# Designing an antibody against general stress protein CsbD

A histidine, set between an aspartate and a pair of glutamates, is the most distinctive residue of this site on general stress protein CsbD from Hyphomicrobiaceae. The binder is an antibody Fv, numbered sequentially along each chain. All structures and binding changes here are computed, and none is measured in the lab.

Target: MTDNAQAQKNTQTNTASPSGMRGEIEQKWGKFSHQEIRALKDNADLVSQVQSKYSLDHEEAKREVDAFANGRQL

Starting design: VH: EVQLQQSGPELVKPGASVKVSCKASGYKFTDYAIYWVKQNHGESLEWIAYILPYYDQTFYNQKFQGKATVTLDKSSSTAFMHLNSLTSEDSAVYYCARAHRGLDFWGQGTLVTVSA VL: QAVVTQESALTTSPGETVTLTCRSSTGLDASRLTVNWVQEKPDHLFSGLIGVDNRRAPGVPARFSGSLTGDKAVLTITGAQTEDEAIYFCALEHNNVPVFGGGTKLTVL

Computed backbone of the complex, before any changes:
């Protein structure tokens, strides 16, 4: 019984607003949609997306993401 | 000084292919996105694709999927756009442009004329 | 698909302030849109003017400024000069797809 409930909870994340580190991404970078935030694979993917959405050079984008993450990984 | 130098004009027959080059200088090539833009006869502009050279990632306007292929050579700081199966509708001037907080520097354009 | 609309032509005189507008058929949401302004001078000479957050590109004179007002993006040239005669395009980015307006031909007489 409890295993099915946990499986149900795990399958609903794609329809909800982002939370945790992904919710913080939404607050910091308004050009991301909820779907785009949920689709982010890792921190390198976040760097490339920030670079493209904000037309930054790679070093600017990496500095922004590194400061935001503060050692955390997606 | 940032410069984007494009290859010269092309006159080709329907069904042929062309490869337009865009050589960048005056900045670190891998740090900036390169956009490709088509300017039609009515002077309208269409985005074709962009590439992030650091990641070798490409993104295409779906209208140009299958028509255009964007590649790069990091060692020569050159981006390329290949257009295949050309028709008269592909006759246009094609530009590369660097992105840094907007499309700040543009190539001089490459005229492609498709004529029977 | 969004349609981006600009005035086809405007005429001004040296020293005058002129505004160019850029509208999207789907409206403007500054939190989601990137607005770019580019200048085309004769013989296909393109250069960036205004980019992300309405910042001027390097080397662009201070007389060029960008803003968002209600339902439109605006390029303002304060004290137009004869060398400002050009075609001006805006581009609005929706879902990572930039869409260009048709361009405004500015004549400075």
């Amino acid at each position: 019984m409890t295993d099915n409930a946990q499986a149900q909870k795990n399958t609903q994340t794609n329809t909800a607003s982002p939370s945790g580190m992904r919710g913080e991404i939404e607050q910091k970078w308004g050009k991301f949609s909820h779907q785009e935030i949920r689709a982010l694979k890792d921190n390198a993917d976040l760097v490339s997306q920030v670079q493209s959405k904000y037309s930054l050079d790679h070093e600017e984008a990496k500095r922004e993401v590194d400061a935001f993450a503060n050692g955390r990984q997606l | 000084e940032v410069q984007l130098q494009q290859s010269g004009p092309e006159l080709v027959k329907p069904g042929a292919s062309v490869k337009v080059s865009c050589k960048a200088s005056g900045y670190k090539f891998t740090d900036y996105a390169i956009y490709w833009v088509k300017q039609n006869h009515g002077e309208s502009l269409e985005w074709i694709a962009y590439i992030l050279p650091y990641y070798d990632q490409t993104f295409y306007n779906q209208k140009f999927q299958g028509k255009a292929t964007v590649t790069l050579d990091k060692s020569s700081s050159t981006a390329f756009m290949h257009l295949n199966s050309l028709t008269s509708e592909d006759s246009a001037v094609y530009y590369c442009a660097r992105a840094h907080r907007g499309l700040d520097f543009w190539g001089q354009g490459t005229l492609v004329t498709v004529s029977a | 698909q969004a349609v981006v609309t600009q005035e086809s032509a405007l005429t001004t005189s040296p020293g005058e302030t002129v505004t160019l507008t850029c509208r999207s058929s789907t409206g403007l949401d500054a939190s989601r849109l990137t607005v770019n302004w580019v200048q085309e001078k004769p013989d296909h000479l393109f250069s960036g003017l205004i980019g992300v957050d309405n910042r001027r590109a390097p080397g662009v004179p201070a007389r060029f400024s960008g803003s968002l007002t209600g339902d439109k993006a605006v390029l303002t040239i304060t004290g137009a000069q004869t060398e400002d005669e050009a075609i001006y395009f805006c581009a609005l980015e929706h879902n990572n797809v930039p869409v260009f307006g048709g361009g405004t031909k500015l004549t400075v007489l």

## Round 1

Taken alone, the light-chain Asn95 to Gln variant may well bind as tightly as the parent sequence, by the model's estimate. Asn95 has no steady contact, and the longer Gln only grazes the target's Ser33, Glu36 and Lys53. The mutation is not kept.

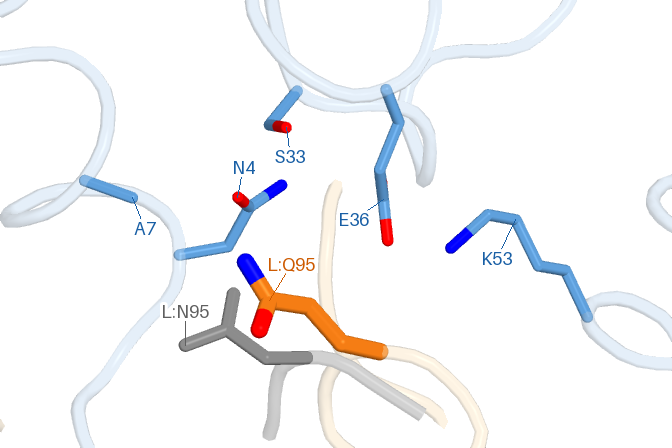
Light-chain Asn95 to Gln near Ser33, Glu36 and Lys53, with the old side chain gray, the new one orange and target residues blue. Dashes in these pictures mark polar contacts in a single prediction; only those that persist from model to model count as bonds in the text.

## Round 2

For heavy-chain Ala33 to Ser with Tyr54 to Thr, the model expects binding to fall. In the parent, Ala33 brushes the target's Gln51 and Tyr54 rests against its His58. The variant cannot be placed reliably, perhaps for lack of that ring, though either mutation could be responsible.

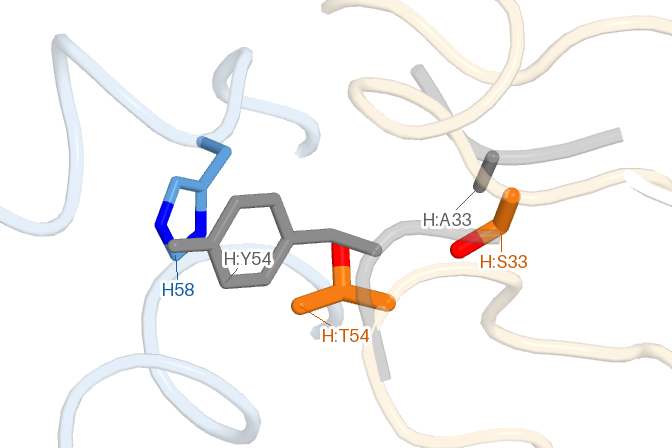
Heavy-chain Tyr54 to Thr and Ala33 to Ser, with target His58.

## Round 3

Heavy-chain Tyr55 becomes Thr, and the predicted grip loosens. This CDR-H2 tyrosine lies against the target's Ser48 and His58 and hydrogen-bonds to the histidine. Thr is probably too short to do both jobs, and no dependable complex emerges.

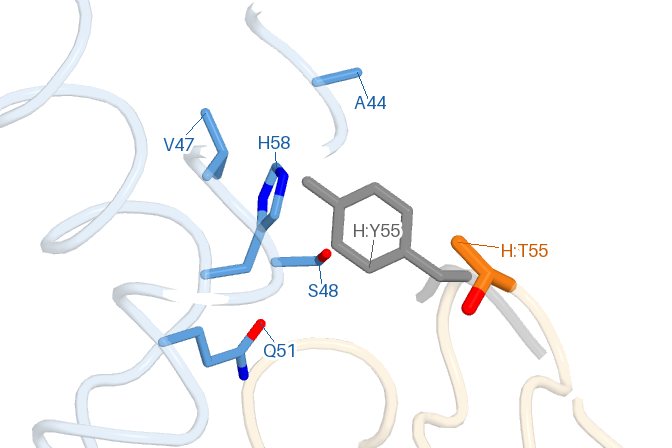
Heavy-chain Tyr55 to Thr, with target Ser48, Gln51 and His58.

## Round 4

The heavy-chain Asp31 to Asn variant is predicted to gain affinity. In CDR-H1, Asp31 puts a negative charge near the target's Asp57 and Glu59. Asn keeps the backbone hydrogen bonds to Gln51 and His58 and adds a hydrogen bond to Glu59, so it likely trades repulsion for attraction. Heavy-chain Arg101 and Gly102 also gain backbone bonds to the target's Ser55. This becomes the parent sequence.

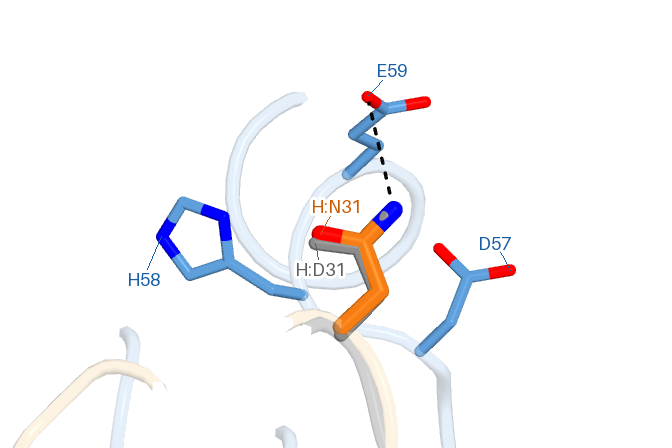
Heavy-chain Asp31 to Asn, with target Asp57, His58 and Glu59.

## Round 5

Together, heavy-chain Leu52 to Ile and Arg101 to Glu and light-chain Ala30 to Val may well bind far less tightly, the model suggests. In the parent, Leu52 meets the target's Gln51, Arg101 holds Ser55 and Leu56, and Ala30 skims Lys31. The variant's placement is uncertain. A new acid near the target's Glu60 is a plausible but untested cause.

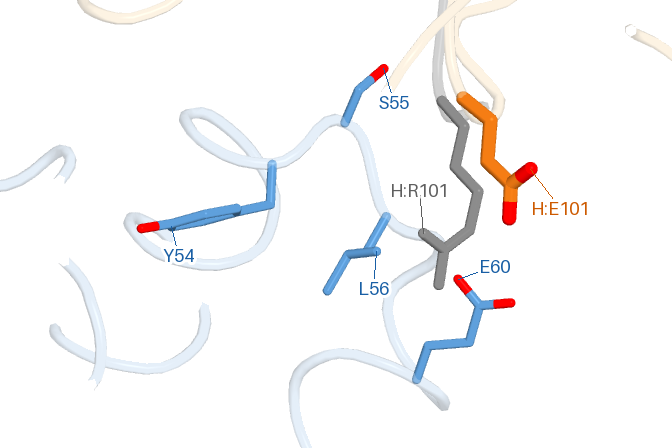
Heavy-chain Arg101 to Glu, with target Ser55, Leu56 and Glu60.

## Round 6

For heavy-chain Gly102 to Ile, the model expects binding to fall sharply. This CDR-H3 glycine hydrogen-bonds to the target's Ser55 through its backbone. A branched side chain may crowd that approach or distort the loop, and no convincing arrangement is found.

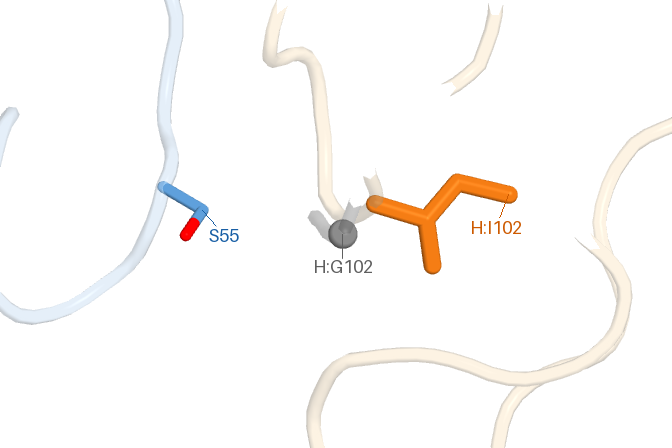
Heavy-chain Gly102 to Ile, with target Ser55.

## Round 7

Heavy-chain Tyr55 changes to Asn, and the modelled grip loosens greatly. As with Thr, the complex cannot be placed with confidence. Both replacements can form hydrogen bonds, which suggests that the target's Ser48 and His58 also need the ring's reach and surface.

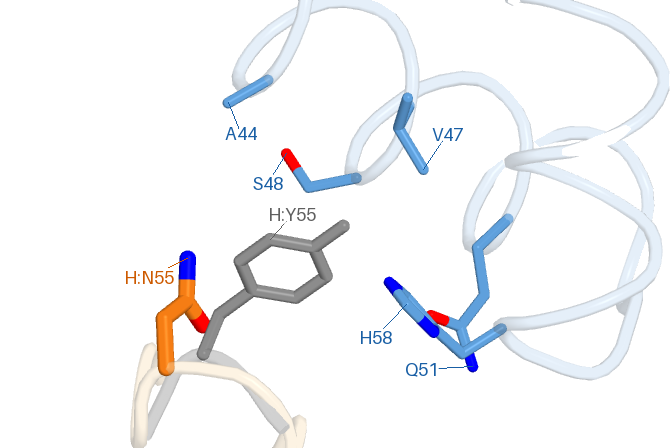
Heavy-chain Tyr55 to Asn, with target Ser48, Gln51 and His58.

## Round 8

Heavy-chain Leu52 to Gly and Tyr54 to Phe, with light-chain Asn95 to Arg, are predicted to cost much affinity. Gly removes the side chain against the target's Gln51, Phe keeps a ring but drops the hydroxyl, and Arg brings charge near its Lys31 and Lys53. With no trustworthy structure, these effects cannot be separated.

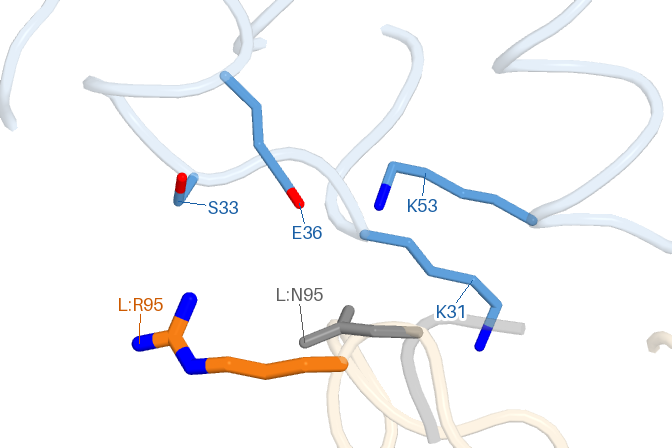
Light-chain Asn95 to Arg, with target Lys31, Glu36 and Lys53.

## Round 9

With heavy-chain Asn31 to Gln and Arg101 to Glu, the variant may well bind less tightly, as modelled, and its orientation is unresolved. Gln may overreach the bond Asn makes to the target's Glu59, while Glu101 may be repelled by its Glu60.

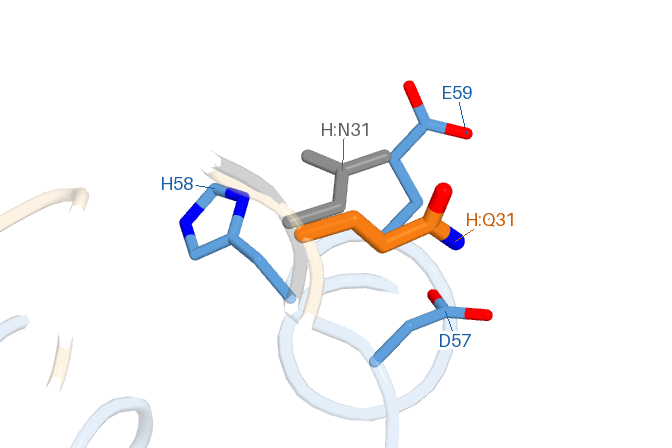
Heavy-chain Asn31 to Gln, with target Asp57, His58 and Glu59.

## Round 10

For heavy-chain Asn31 to His, the model expects binding to fall. His keeps the backbone bonds and leans on the target's His58 and Glu59, but loses the hydrogen bond to Glu59, which packing apparently cannot replace. CDR-H3 also gives up two backbone bonds to the target's Ser55 while gaining a salt bridge to Glu60.

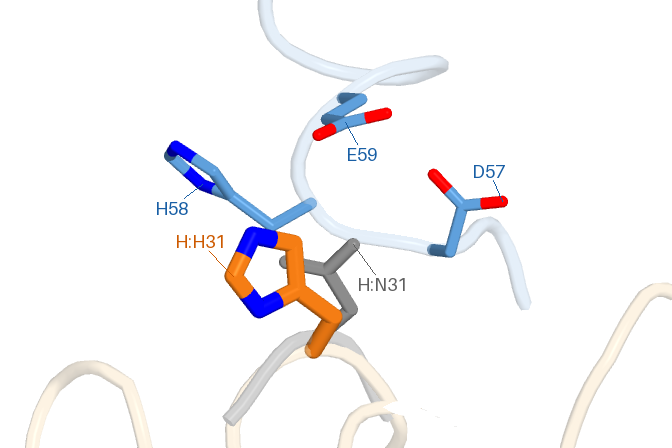
Heavy-chain Asn31 to His, with target Asp57, His58 and Glu59.

## Round 11

The binder takes heavy-chain Asn31 to Ser and Arg101 to Asn plus light-chain Asn96 to Phe, and its computed grip is much looser. The original residues engage the target's Glu59, Leu56 and Lys53, respectively. All three contacts are at risk, and the model offers no firm structure to show which matters.

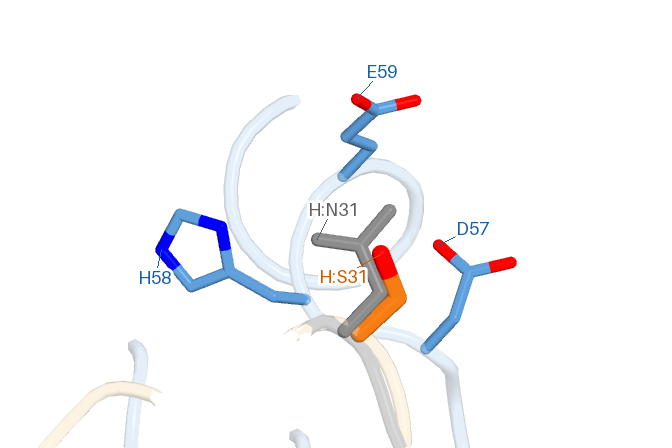
Heavy-chain Asn31 to Ser, with target Asp57, His58 and Glu59.

## Round 12

Heavy-chain Tyr54 to Asp, with light-chain Arg32 to Gln and Glu93 to Lys, is predicted to lose much affinity. In the parent, Tyr54 covers the target's His58, Arg32 bonds to its Phe32 backbone and Glu93 grazes its Ser52. No reliable complex forms. Replacing a ring with an acid near the acidic patch may contribute.

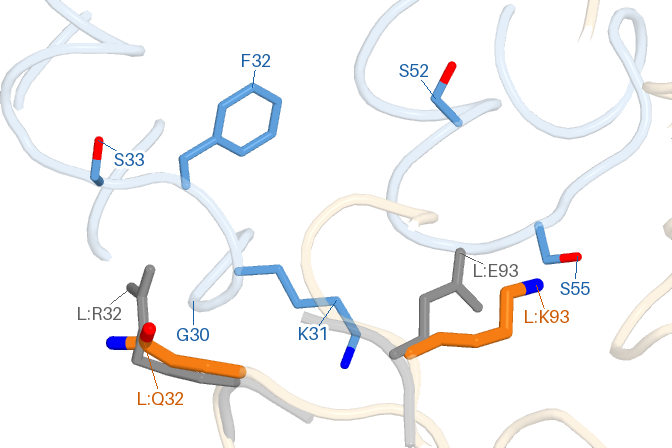
Light-chain Arg32 to Gln and Glu93 to Lys, with target Phe32, Ser52 and Ser55.

## Round 13

Together, heavy-chain Gln57 to Lys and light-chain Val52 to Ser may well bind more tightly, the model indicates. Gln57 only brushes the target's Ser48, whereas Lys hydrogen-bonds to it and forms a salt bridge with Asp45. Light-chain position 52 stays marginal, so Lys is the likelier contributor, though it is not tested alone. CDR-H3 makes the same exchange as in round 10, so that shift seems not to decide the outcome. Both mutations carry forward.

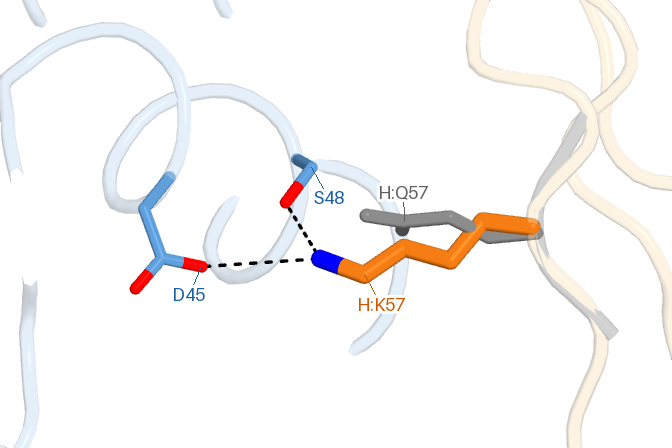
Heavy-chain Gln57 to Lys, with target Asp45 and Ser48.

## Round 14

For light-chain Thr34 to Leu, Glu93 to Gln and Asn95 to Gln, the model expects binding to rise. Leu34 trades a hydrogen bond to the target's Lys31 for packing against its Tyr54 and Ser55. Gln93 turns a glancing contact into a hydrogen bond with the target's Ser52 backbone, while Gln95 remains peripheral. Light-chain Ala30 gains a backbone bond to Lys31, and CDR-H3 recovers its Ser55 bonds. The credit cannot be divided, and all three join the parent sequence.

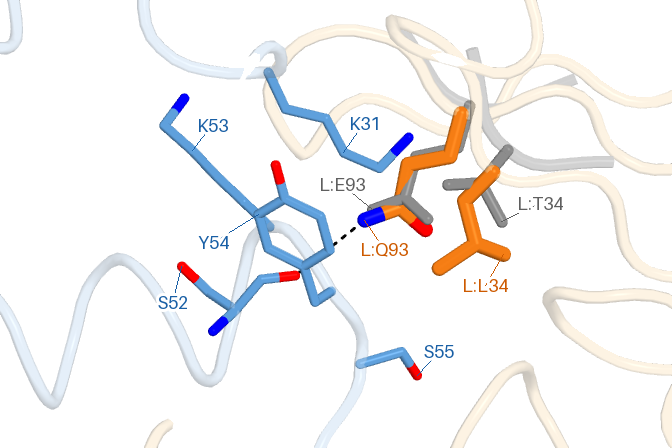
Light-chain Thr34 to Leu and Glu93 to Gln, with target Lys31, Ser52, Tyr54 and Ser55.

## Round 15

Heavy-chain Asn31 to Asp and His100 to Tyr, with light-chain Gln95 to Asp, loosen the predicted grip. Tyr100 keeps the histidine's contacts with the target's Leu56 and Glu60 and adds Asp57, while Asp95 makes no steady contact. Asp31 again places like charge beside the target's Glu59, the likeliest cause given round 4.

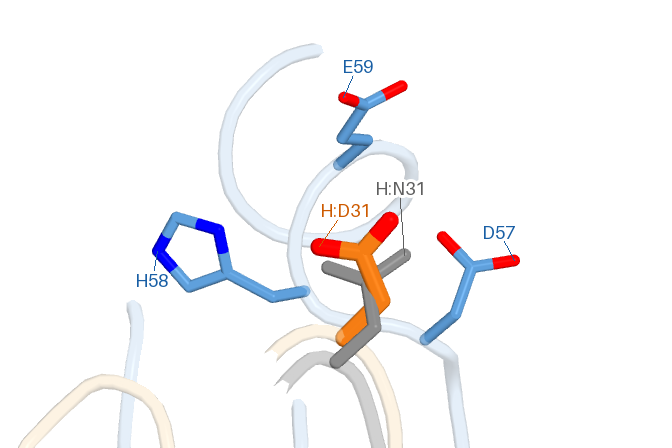
Heavy-chain Asn31 to Asp, with target Asp57, His58 and Glu59.

## Round 16

The light-chain Leu33 to Met variant is predicted to gain affinity. Both residues bond to the target's Lys31 through the backbone, so local contacts do not explain the gain. Elsewhere, light-chain Asn96 acquires a hydrogen bond to the target's Gln49. Met33 is kept.

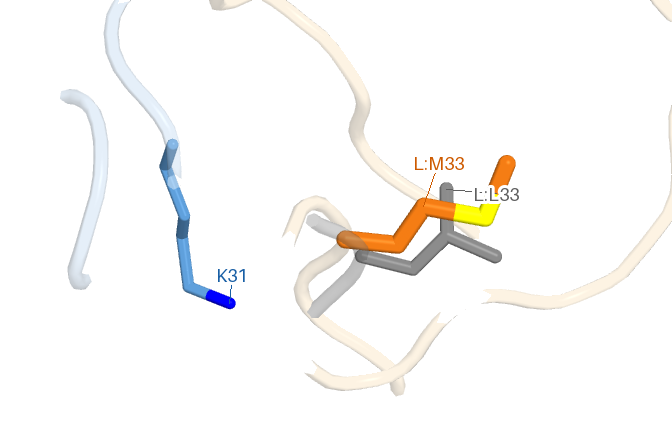
Light-chain Leu33 to Met, with target Lys31.

## Round 17

Together, light-chain Leu34 to Gly and Asn96 to Phe may well bind far less tightly, by the model's estimate. Gly gives up the packing on the target's Tyr54 and Ser55, and Phe exchanges the Gln49 hydrogen bond for contact with its Ser52. Light-chain Ala30 and Met33 also lose their bonds to the target's Lys31, suggesting that CDR-L1 shifts.

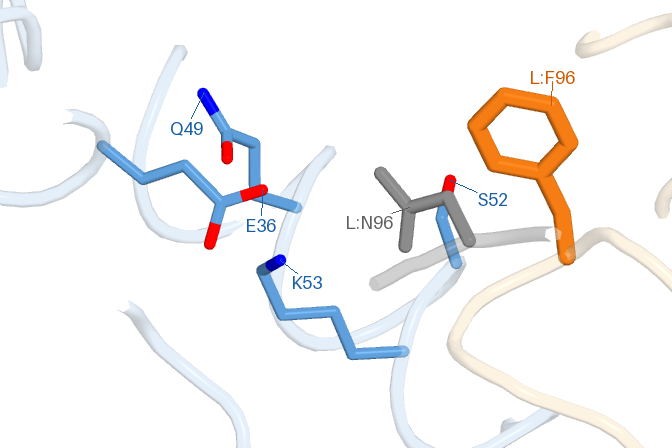
Light-chain Asn96 to Phe, with target Gln49, Ser52 and Lys53.

## The resulting design

The best design comes from round 16. It carries heavy-chain Asn31 and Lys57 and light-chain Met33, Leu34, Ser52, Gln93 and Gln95. It has a confidently modelled interface and is predicted to bind far better than the starting design.

Final design: VH: EVQLQQSGPELVKPGASVKVSCKASGYKFTNYAIYWVKQNHGESLEWIAYILPYYDKTFYNQKFQGKATVTLDKSSSTAFMHLNSLTSEDSAVYYCARAHRGLDFWGQGTLVTVSA VL: QAVVTQESALTTSPGETVTLTCRSSTGLDASRMLVNWVQEKPDHLFSGLIGSDNRRAPGVPARFSGSLTGDKAVLTITGAQTEDEAIYFCALQHQNVPVFGGGTKLTVL

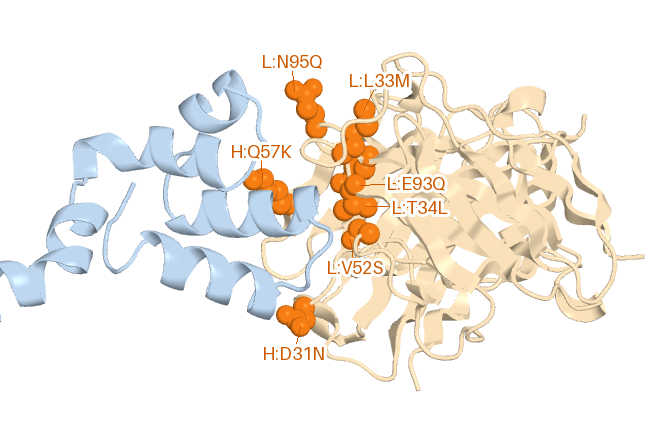
The final complex, with the target pale blue, the binder pale orange and side chains that differ from the start as orange spheres.

## What this target wants

At the target's Asp57, His58 and Glu59, the predictions favor a small neutral amide, heavy-chain Asn31, over Asp or His. They favor Tyr at heavy-chain 55 against His58, and Gly at 102 beside the target's Ser55. Heavy-chain Leu52 and Tyr54 also look worth keeping, though they change only in combinations.

Positive side chains appear to suit the target's acids, with heavy-chain Lys28, Lys57 and Arg101 pairing with Glu59, Asp45 and Glu60, respectively. On the light chain, the favored designs place hydrophobic Leu34 against the target's Tyr54, offer the amides Gln93 and Asn96 to its Ser52 backbone and Gln49, and prefer Met to Leu at 33.

The predictions argue against acids facing the target's Asp57 to Glu60 stretch, small replacements for the CDR-H2 tyrosines, and bulk at heavy-chain 102.